# Side-chain swaps in a minibinder for a Myrnavirus minor tail protein

The target is a minor tail protein from Myrnavirus, possibly just one domain of it. The site lies mostly on beta strands and mixes tryptophans and other hydrophobic side chains with serines and acidic residues.

Target sequence: MTIRPSKAKKKPVEIEVVQYAPGQYTKREWLEWCPEANIGARLSKDDETGEWIMDSDLDATDFSWFIIPTLEGDHSVEDHAWVAKGVKGEFYPIRQDIFDETYLVVEVEGVRSMVFHPDIIK

Starting binder, a helical minibinder of 73 residues: SSAYRAAFKGMSPEERRKIAELKARFLIEIAKEQGASSEELLRAFSKFVKRNKSKREELMLVEKVLKEIFASQ

The predicted pose of the binder on its target:
Amino acid sequence: MTIRPSKAKKKPVEIEVVQYAPGQYTKREWLEWCPEANIGARLSKDDETGEWIMDSDLDATDFSWFIIPTLEGDHSVEDHAWVAKGVKGEFYPIRQDIFDETYLVVEVEGVRSMVFHPDIIK
Amino acid sequence: SSAYRAAFKGMSPEERRKIAELKARFLIEIAKEQGASSEELLRAFSKFVKRNKSKREELMLVEKVLKEIFASQ
């Protein structure tokens, strides 16, 4: 007996996504939306001493790491990767190149775009 | 703290090590991008570990991994 695959289509659903662009959102903002995130302290050079320091600052926008726990394991959020909140509330990162190939952004800051169709990319 | 911290306490040593390796590699890349040397990074991180008693066990494992990576290079 040979395996006989079926074909399926996913139902079209919208999910919340936020792009990780260093400098854009604070640790506080990330944790408010994605409480499961593991975000490392800021690494910076002290202007007065010239020494490198690490500190915990909820208002920092640069992080020593950004990790999302998933059922498949813990994943680093690469520079400019997207963090998605799945339909069941699970969080996972999507590489920028994969996101650009497979997603269409349809709402930004509460504004929907009339140019957003599944097969149109902006 | 977060639900992720609670899960960390329940992890096996192998799972904890894998997470520490992930954090260490991320931190090394961030330090490279910002221009911190390996020595500068480790010095800064070690001081942070000493200051952060509530997460010391987790952070000490990351520090150990950093030392191992730098010693192998």

Every structure and binding outcome here is a computed prediction, with no measured affinity behind it. A script chooses the swaps, and each design is built on the running best and compared with it. Swapped residues always belong to the binder, and the partners they touch belong to the target.

## Helices 2 and 3 against the target's tryptophans

The first design changes Ile19 to Leu, Phe26 to Met and Leu27 to Ala, all on helix 2. Ile19 rests against target Asp74, Phe26 covers Ser64, Trp65, Phe66 and Ser76, and Leu27 meets Met54 and Ser64. It scores far below the starting binder, with no reliable placement on the target. Shrinking Leu27 could leave a hollow beside Met54, but the three swaps cannot be separated.

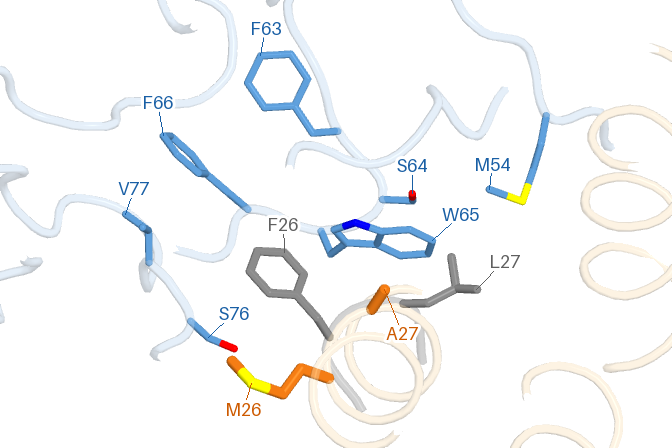
Phe26 to Met and Leu27 to Ala near target Met54, Ser64 and Trp65, overlaid on the earlier pose, with old side chains gray, new ones orange and target residues blue. In every panel, a dashed line is a polar contact in that particular model; the discussion ignores those that don't recur across predictions.

Next comes Lys23 to Met alone, where the helix 2 lysine lies along target Trp65 and Ile67. The modelled interaction gets much weaker, and the binding mode becomes uncertain. Methionine offers a similar flexible, greasy chain, so hydrophobic contact is probably only part of the lysine's job. Its charged tip may matter on this acidic target, although no salt bridge is evident.

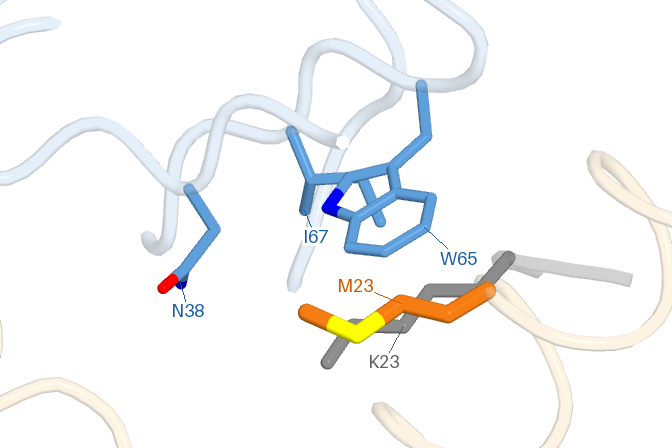
Lys23 to Met beside target Asn38, Trp65 and Ile67.

On helix 3, Glu40 both leans on target Trp52 and hydrogen-bonds to it. Swapping Glu40 to Val has a strongly negative predicted effect and leaves no trustworthy complex. Valine is short, cannot make that side-chain bond and suits helices less well, any of which could contribute.

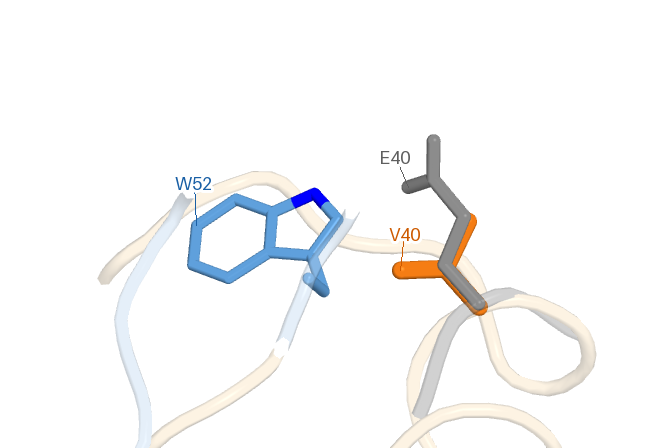
Glu40 to Val by target Trp52, overlaid on the earlier pose.

Another design combines Lys23 to Arg, Phe45 to Tyr and Asn52 to Gly. Lys23 lines target Trp65 and Ile67, Phe45 sits against Met54 and Trp65, and the loop residue Asn52 only grazes Ser56. The result scores far below the starting binder, and its position is unresolved. Arginine keeps the charge but has a broader tip, while tyrosine brings a hydroxyl into a hydrophobic contact. Either might fit poorly, and glycine could also loosen the loop.

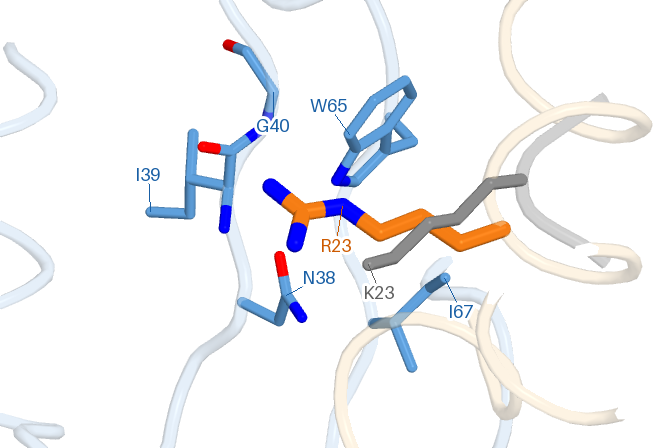
Lys23 to Arg near target Asn38, Trp65 and Ile67, overlaid on the earlier pose.

Phe26 to Gln replaces the ring that spans target Ser64, Trp65, Phe66 and Ser76. The modelled interaction gets stronger, and this design becomes the running best. Gln26 still touches Trp65 and now hydrogen-bonds to the backbone of target Phe66 and Val77. Elsewhere, binder Leu41 gains contact with target Leu43. The likely lesson is that this patch offers backbone polar groups, which an amide can satisfy and a phenyl ring can only cover.

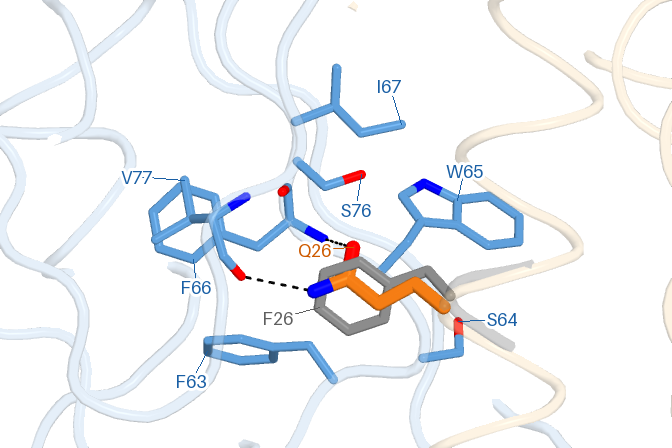
Phe26 to Gln among target Trp65, Phe66, Ser76 and Val77.

With Gln26 in place, the next design takes Leu27 to Arg, Phe45 to Glu and Leu59 to Asp. Leu27 contacts target Met54 and Ser64, with a backbone-to-backbone hydrogen bond to the latter. Phe45 touches Met54 and Trp65, and Leu59 reaches Trp65 from helix 4. The predicted effect is heavily negative, and no convincing pose emerges. Burying charges in a hydrophobic cluster costs them their surrounding water, which plausibly explains the combined loss.

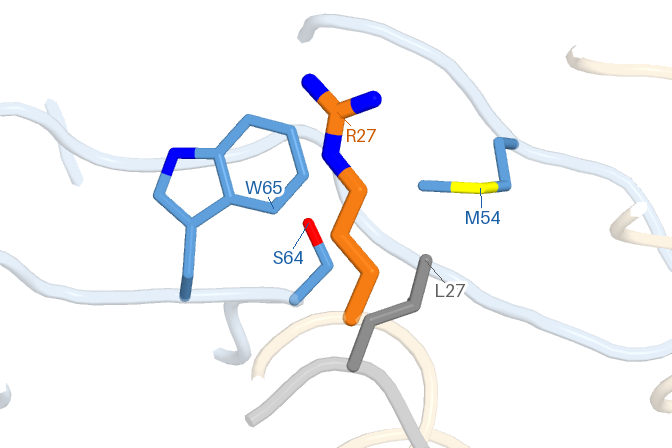
Leu27 to Arg near target Met54, Ser64 and Trp65, overlaid on the earlier pose.

## The binder's loops and the strand carrying target Trp52

Ala36 to Phe, Arg51 to Ala and Asn52 to Asp arrive together. Ala36 nestles against target Trp52 from a loop, Arg51 hydrogen-bonds to the Met54 backbone, and Asn52 brushes Ser56. This design scores far below the running best and cannot be placed with confidence. A phenyl ring may be too big for the alanine's space, and the other two swaps make the binder more negative beside an acidic surface.

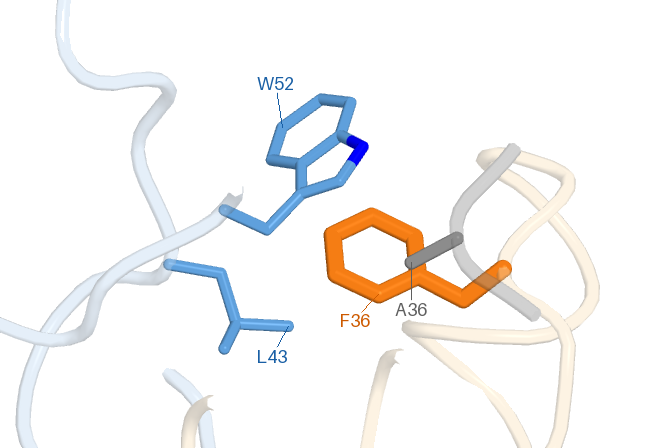
Ala36 to Phe beside target Leu43 and Trp52.

Arg51 to Lys, on its own, alters the side chain that bonds to the backbone of target Met54. The design scores about level with the running best and is not carried forward. Lys51 makes no lasting contact with the target, so the arginine's hydrogen bond appears dispensable, at least while the positive charge remains.

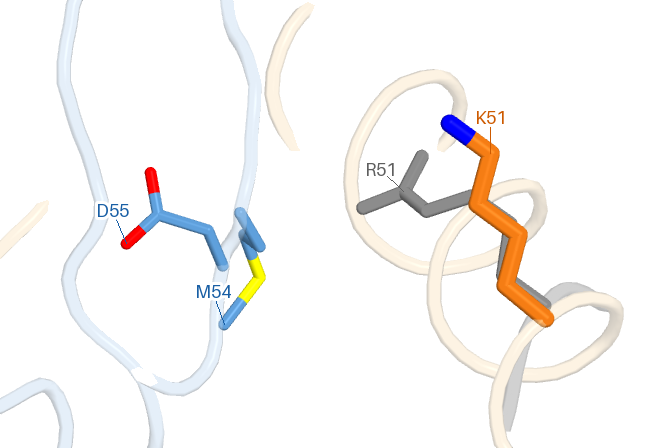
Arg51 to Lys near target Met54 and Asp55.

The following design has Lys23 to Tyr, Gln34 to Met and Glu40 to Met. Lys23 touches target Trp65 and Ile67. Gln34 and Glu40 both flank Trp52, with Gln34 hydrogen-bonded to the Leu43 backbone and Glu40 to Trp52 itself. The modelled interaction weakens sharply, leaving the pose in doubt. Methionine could preserve the greasy contact but is a poor substitute for either bond, and losing Lys23 may add to the cost.

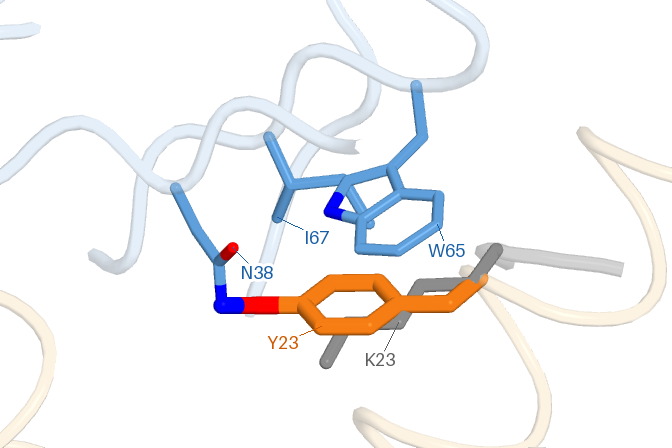
Lys23 to Tyr by target Asn38, Trp65 and Ile67.

Glu40 to Val now appears on the Gln26 background, where the glutamate still rests on and bonds to target Trp52. The predicted effect is again strongly negative, with no dependable pose. Whatever Gln26 contributes, it does not make up for this swap.

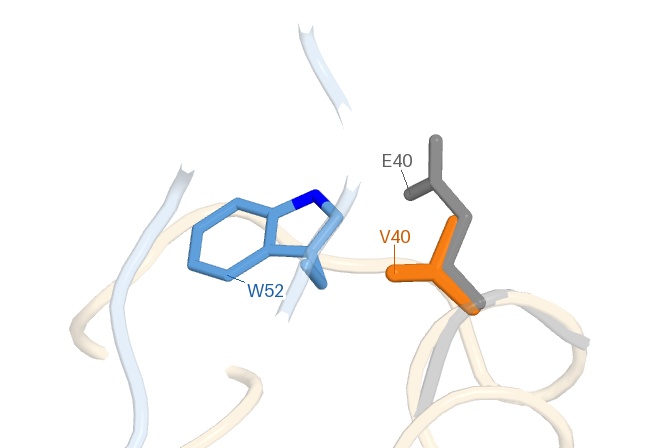
Glu40 to Val next to target Trp52, overlaid on the earlier pose.

## Around target Met54 and Trp65

Phe45 to Val, Arg51 to Ser and Leu59 to Val all shorten side chains. Phe45 and Leu59 share target Trp65, Phe45 also meets Met54, and Arg51 bonds to the Met54 backbone. The design scores far below the running best. Val45 keeps only Met54, Ser51 and Val59 have no consistent target contact, and binder Leu27 loses its backbone bond to Ser64. The valines seem too short to reach Trp65, and uncovering that ring is a likely cost, though no swap is isolated.

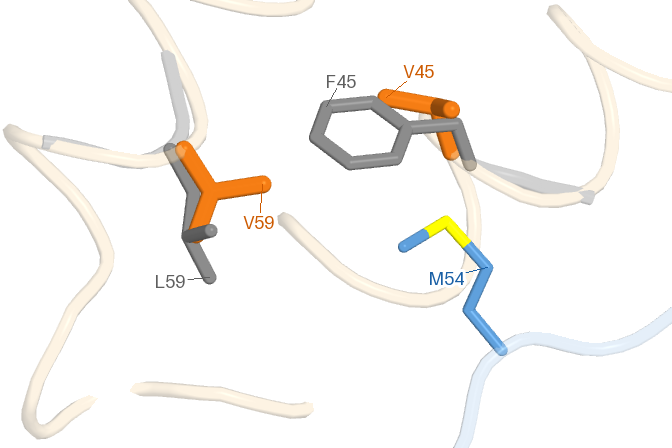
Phe45 to Val and Leu59 to Val with target Met54, the old binder overlaid on the new pose.

Then come Ile30 to Glu, Arg51 to Lys and Lys53 to Gly. Ile30 lightly touches target Phe63 and Ser64, Arg51 holds the Met54 backbone, and Lys53 sits in a loop without a regular partner. The modelled interaction is far weaker, and the binder finds no settled position. Since Lys51 alone is neutral, suspicion falls on the other swaps or the combination. Both make the binder more negative, which may suit this acidic site poorly.

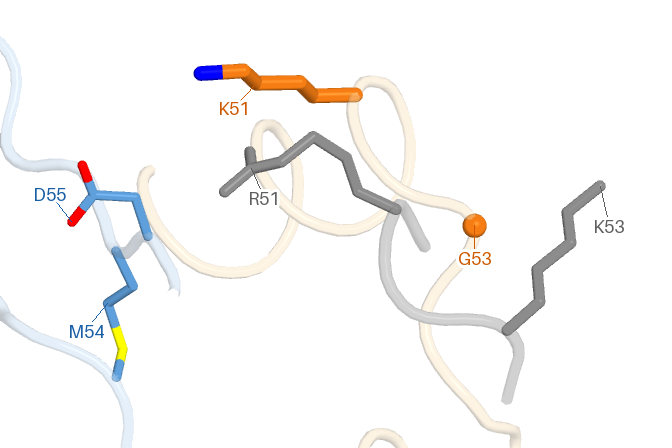
Arg51 to Lys and Lys53 to Gly with target Met54 and Asp55, overlaid on the earlier pose.

Lys23 to Ser is joined by Gly35 to Ile and Glu40 to Val. Lys23 runs along target Trp65 and Ile67, the loop residue Gly35 skims Trp52, and Glu40 bonds to that same tryptophan. The predicted effect is large and negative, and the placement is unreliable. Val40 causes such a drop by itself, so little can be learned about the other two.

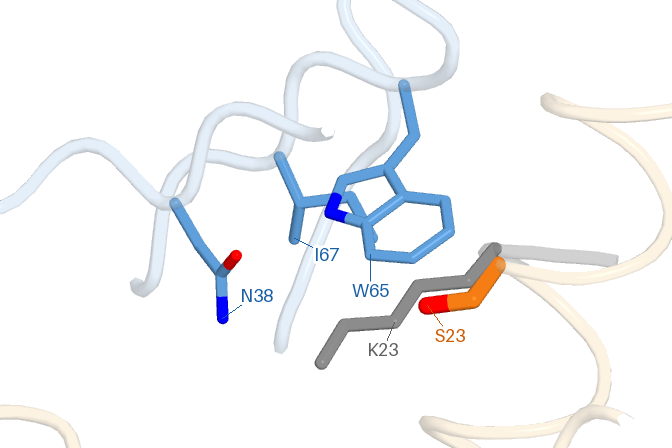
Lys23 to Ser near target Asn38, Trp65 and Ile67, overlaid on the earlier pose.

Helix 2 next receives Lys23 to Glu, Leu27 to Phe and Gln34 to Glu. The old residues touch target Trp65 and Ile67, Met54 and Ser64, and Trp52 and the Leu43 backbone, respectively. This design scores far below the running best, without a credible pose. Reversing the charge at position 23, crowding position 27 and removing the amide's hydrogen-bond donor at 34 are all possible causes.

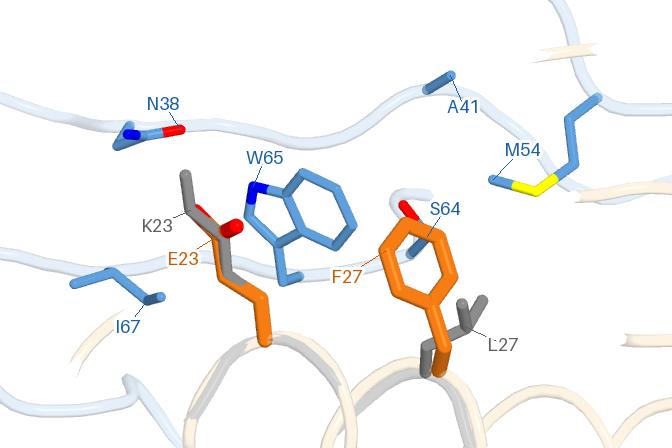
Leu27 to Phe and Lys23 to Glu by target Met54, Ser64, Trp65 and Ile67, overlaid on the earlier pose.

## The rim and the central strands

Ala7 to Lys, Ile30 to Val and Leu41 to Met are spread over three helices. Ala7, on helix 1, has no stable target contact, Ile30 just reaches target Phe63 and Ser64, and Leu41 rests on Leu43. The predicted effect is positive, and all three swaps pass into the new running best. Lys7 forms a salt bridge with target Asp74 and Val30 settles against Ser64, while Met41 keeps only a faint touch on Leu43. The new charge pair is an appealing explanation, but the credit belongs to the set.

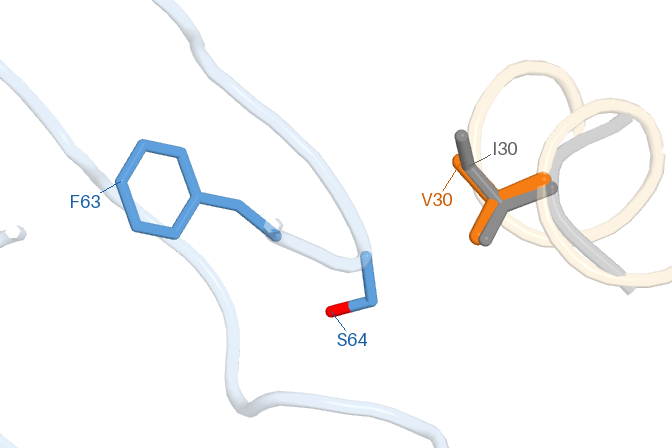
Ile30 to Val beside target Phe63 and Ser64.

Phe48 to Tyr adds a hydroxyl to the helix 3 ring lying against target Ala41, Met54 and Asp55. The modelled interaction is essentially unchanged, so Phe48 stays. Tyr48 keeps those contacts and gains a hydrogen bond to target Ser56. That bond may simply replace one to water, for little net gain.

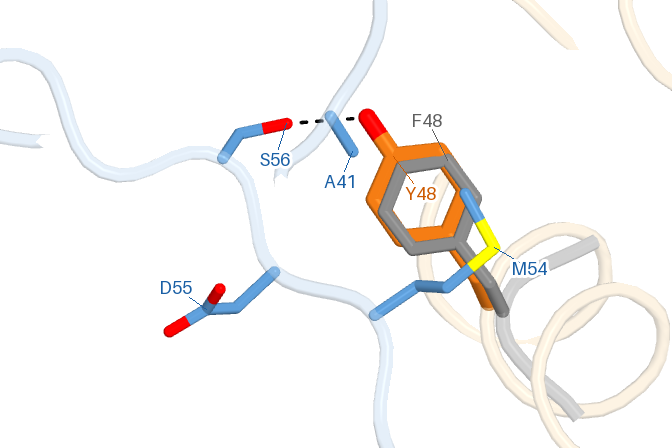
Phe48 to Tyr among target Ala41, Met54, Asp55 and Ser56.

Gln26 to Tyr comes with Leu27 to Val and Lys47 to Arg. Gln26 touches target Trp65 and bonds to the Phe66 and Val77 backbone, Leu27 engages Met54 and Ser64, and Lys47 forms a salt bridge with Glu51. The design scores far below the running best. Tyr26 lies against Trp65 and Ser76 without the backbone bonds, and Val27 trades its old partners for Trp65. Arg47 only grazes Glu51 and Trp52, while binder Phe48 picks up Ser56. The lost hydrogen bonds and salt bridge probably outweigh the new contacts.

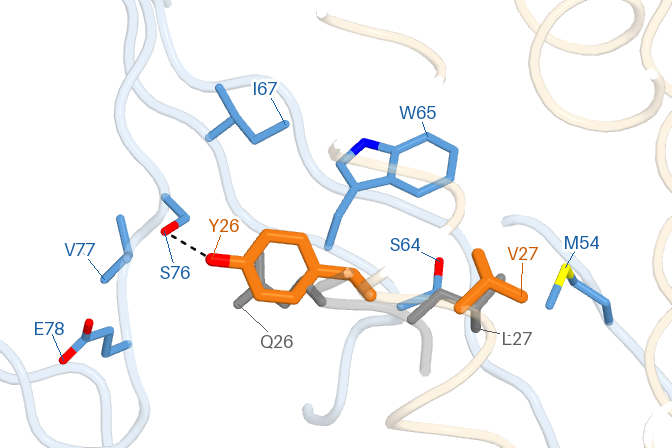
Gln26 to Tyr and Leu27 to Val near target Met54, Ser64, Trp65, Ser76 and Val77.

## The whole interface

The best design overall carries Ala7 to Lys, Phe26 to Gln, Ile30 to Val and Leu41 to Met. It scores far above the starting binder, and its predicted interface is confident.

Final sequence: SSAYRAKFKGMSPEERRKIAELKARQLIEVAKEQGASSEEMLRAFSKFVKRNKSKREELMLVEKVLKEIFASQ

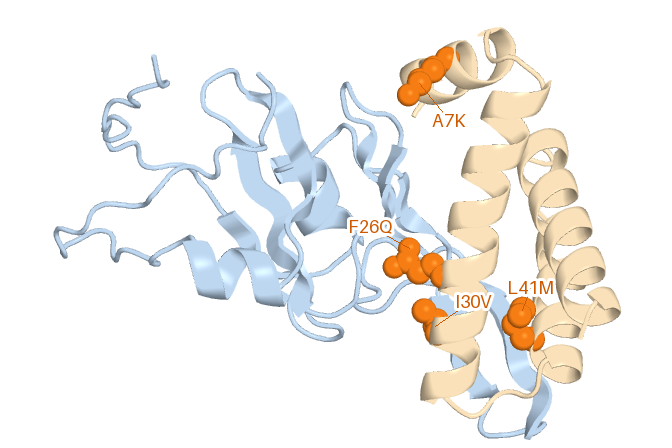
The final complex, with the target pale blue, the binder pale orange and side chains that differ from the start as orange spheres.

The predictions favor a hydrophobic center over target Met54 and Trp65, supplied by binder Leu27, Phe45 and Leu59, although these positions are only varied in groups. Beside it, Phe and Tyr serve about equally at position 48.

Around that center, the predictions favor particular polar side chains. The clearest cases come from single swaps: Gln over Phe at 26 to pair with the target's backbone, Lys over Met at 23 along Trp65 and Ile67, and Glu over Val at 40 against Trp52. With less direct support, they favor Gln34 and a small residue at 36 near Trp52, Val30 against Ser64, and lysines at 7 and 47 facing target Asp74 and Glu51. Position 51 accepts Arg or Lys.

The changes to avoid, by these predictions, are shrinking or charging the hydrophobic center, replacing the polar contacts around it with hydrophobic ones, and probably adding negative charge. Binder Glu33 still sits near the like-charged target Asp79, a possible repulsion that no design tests.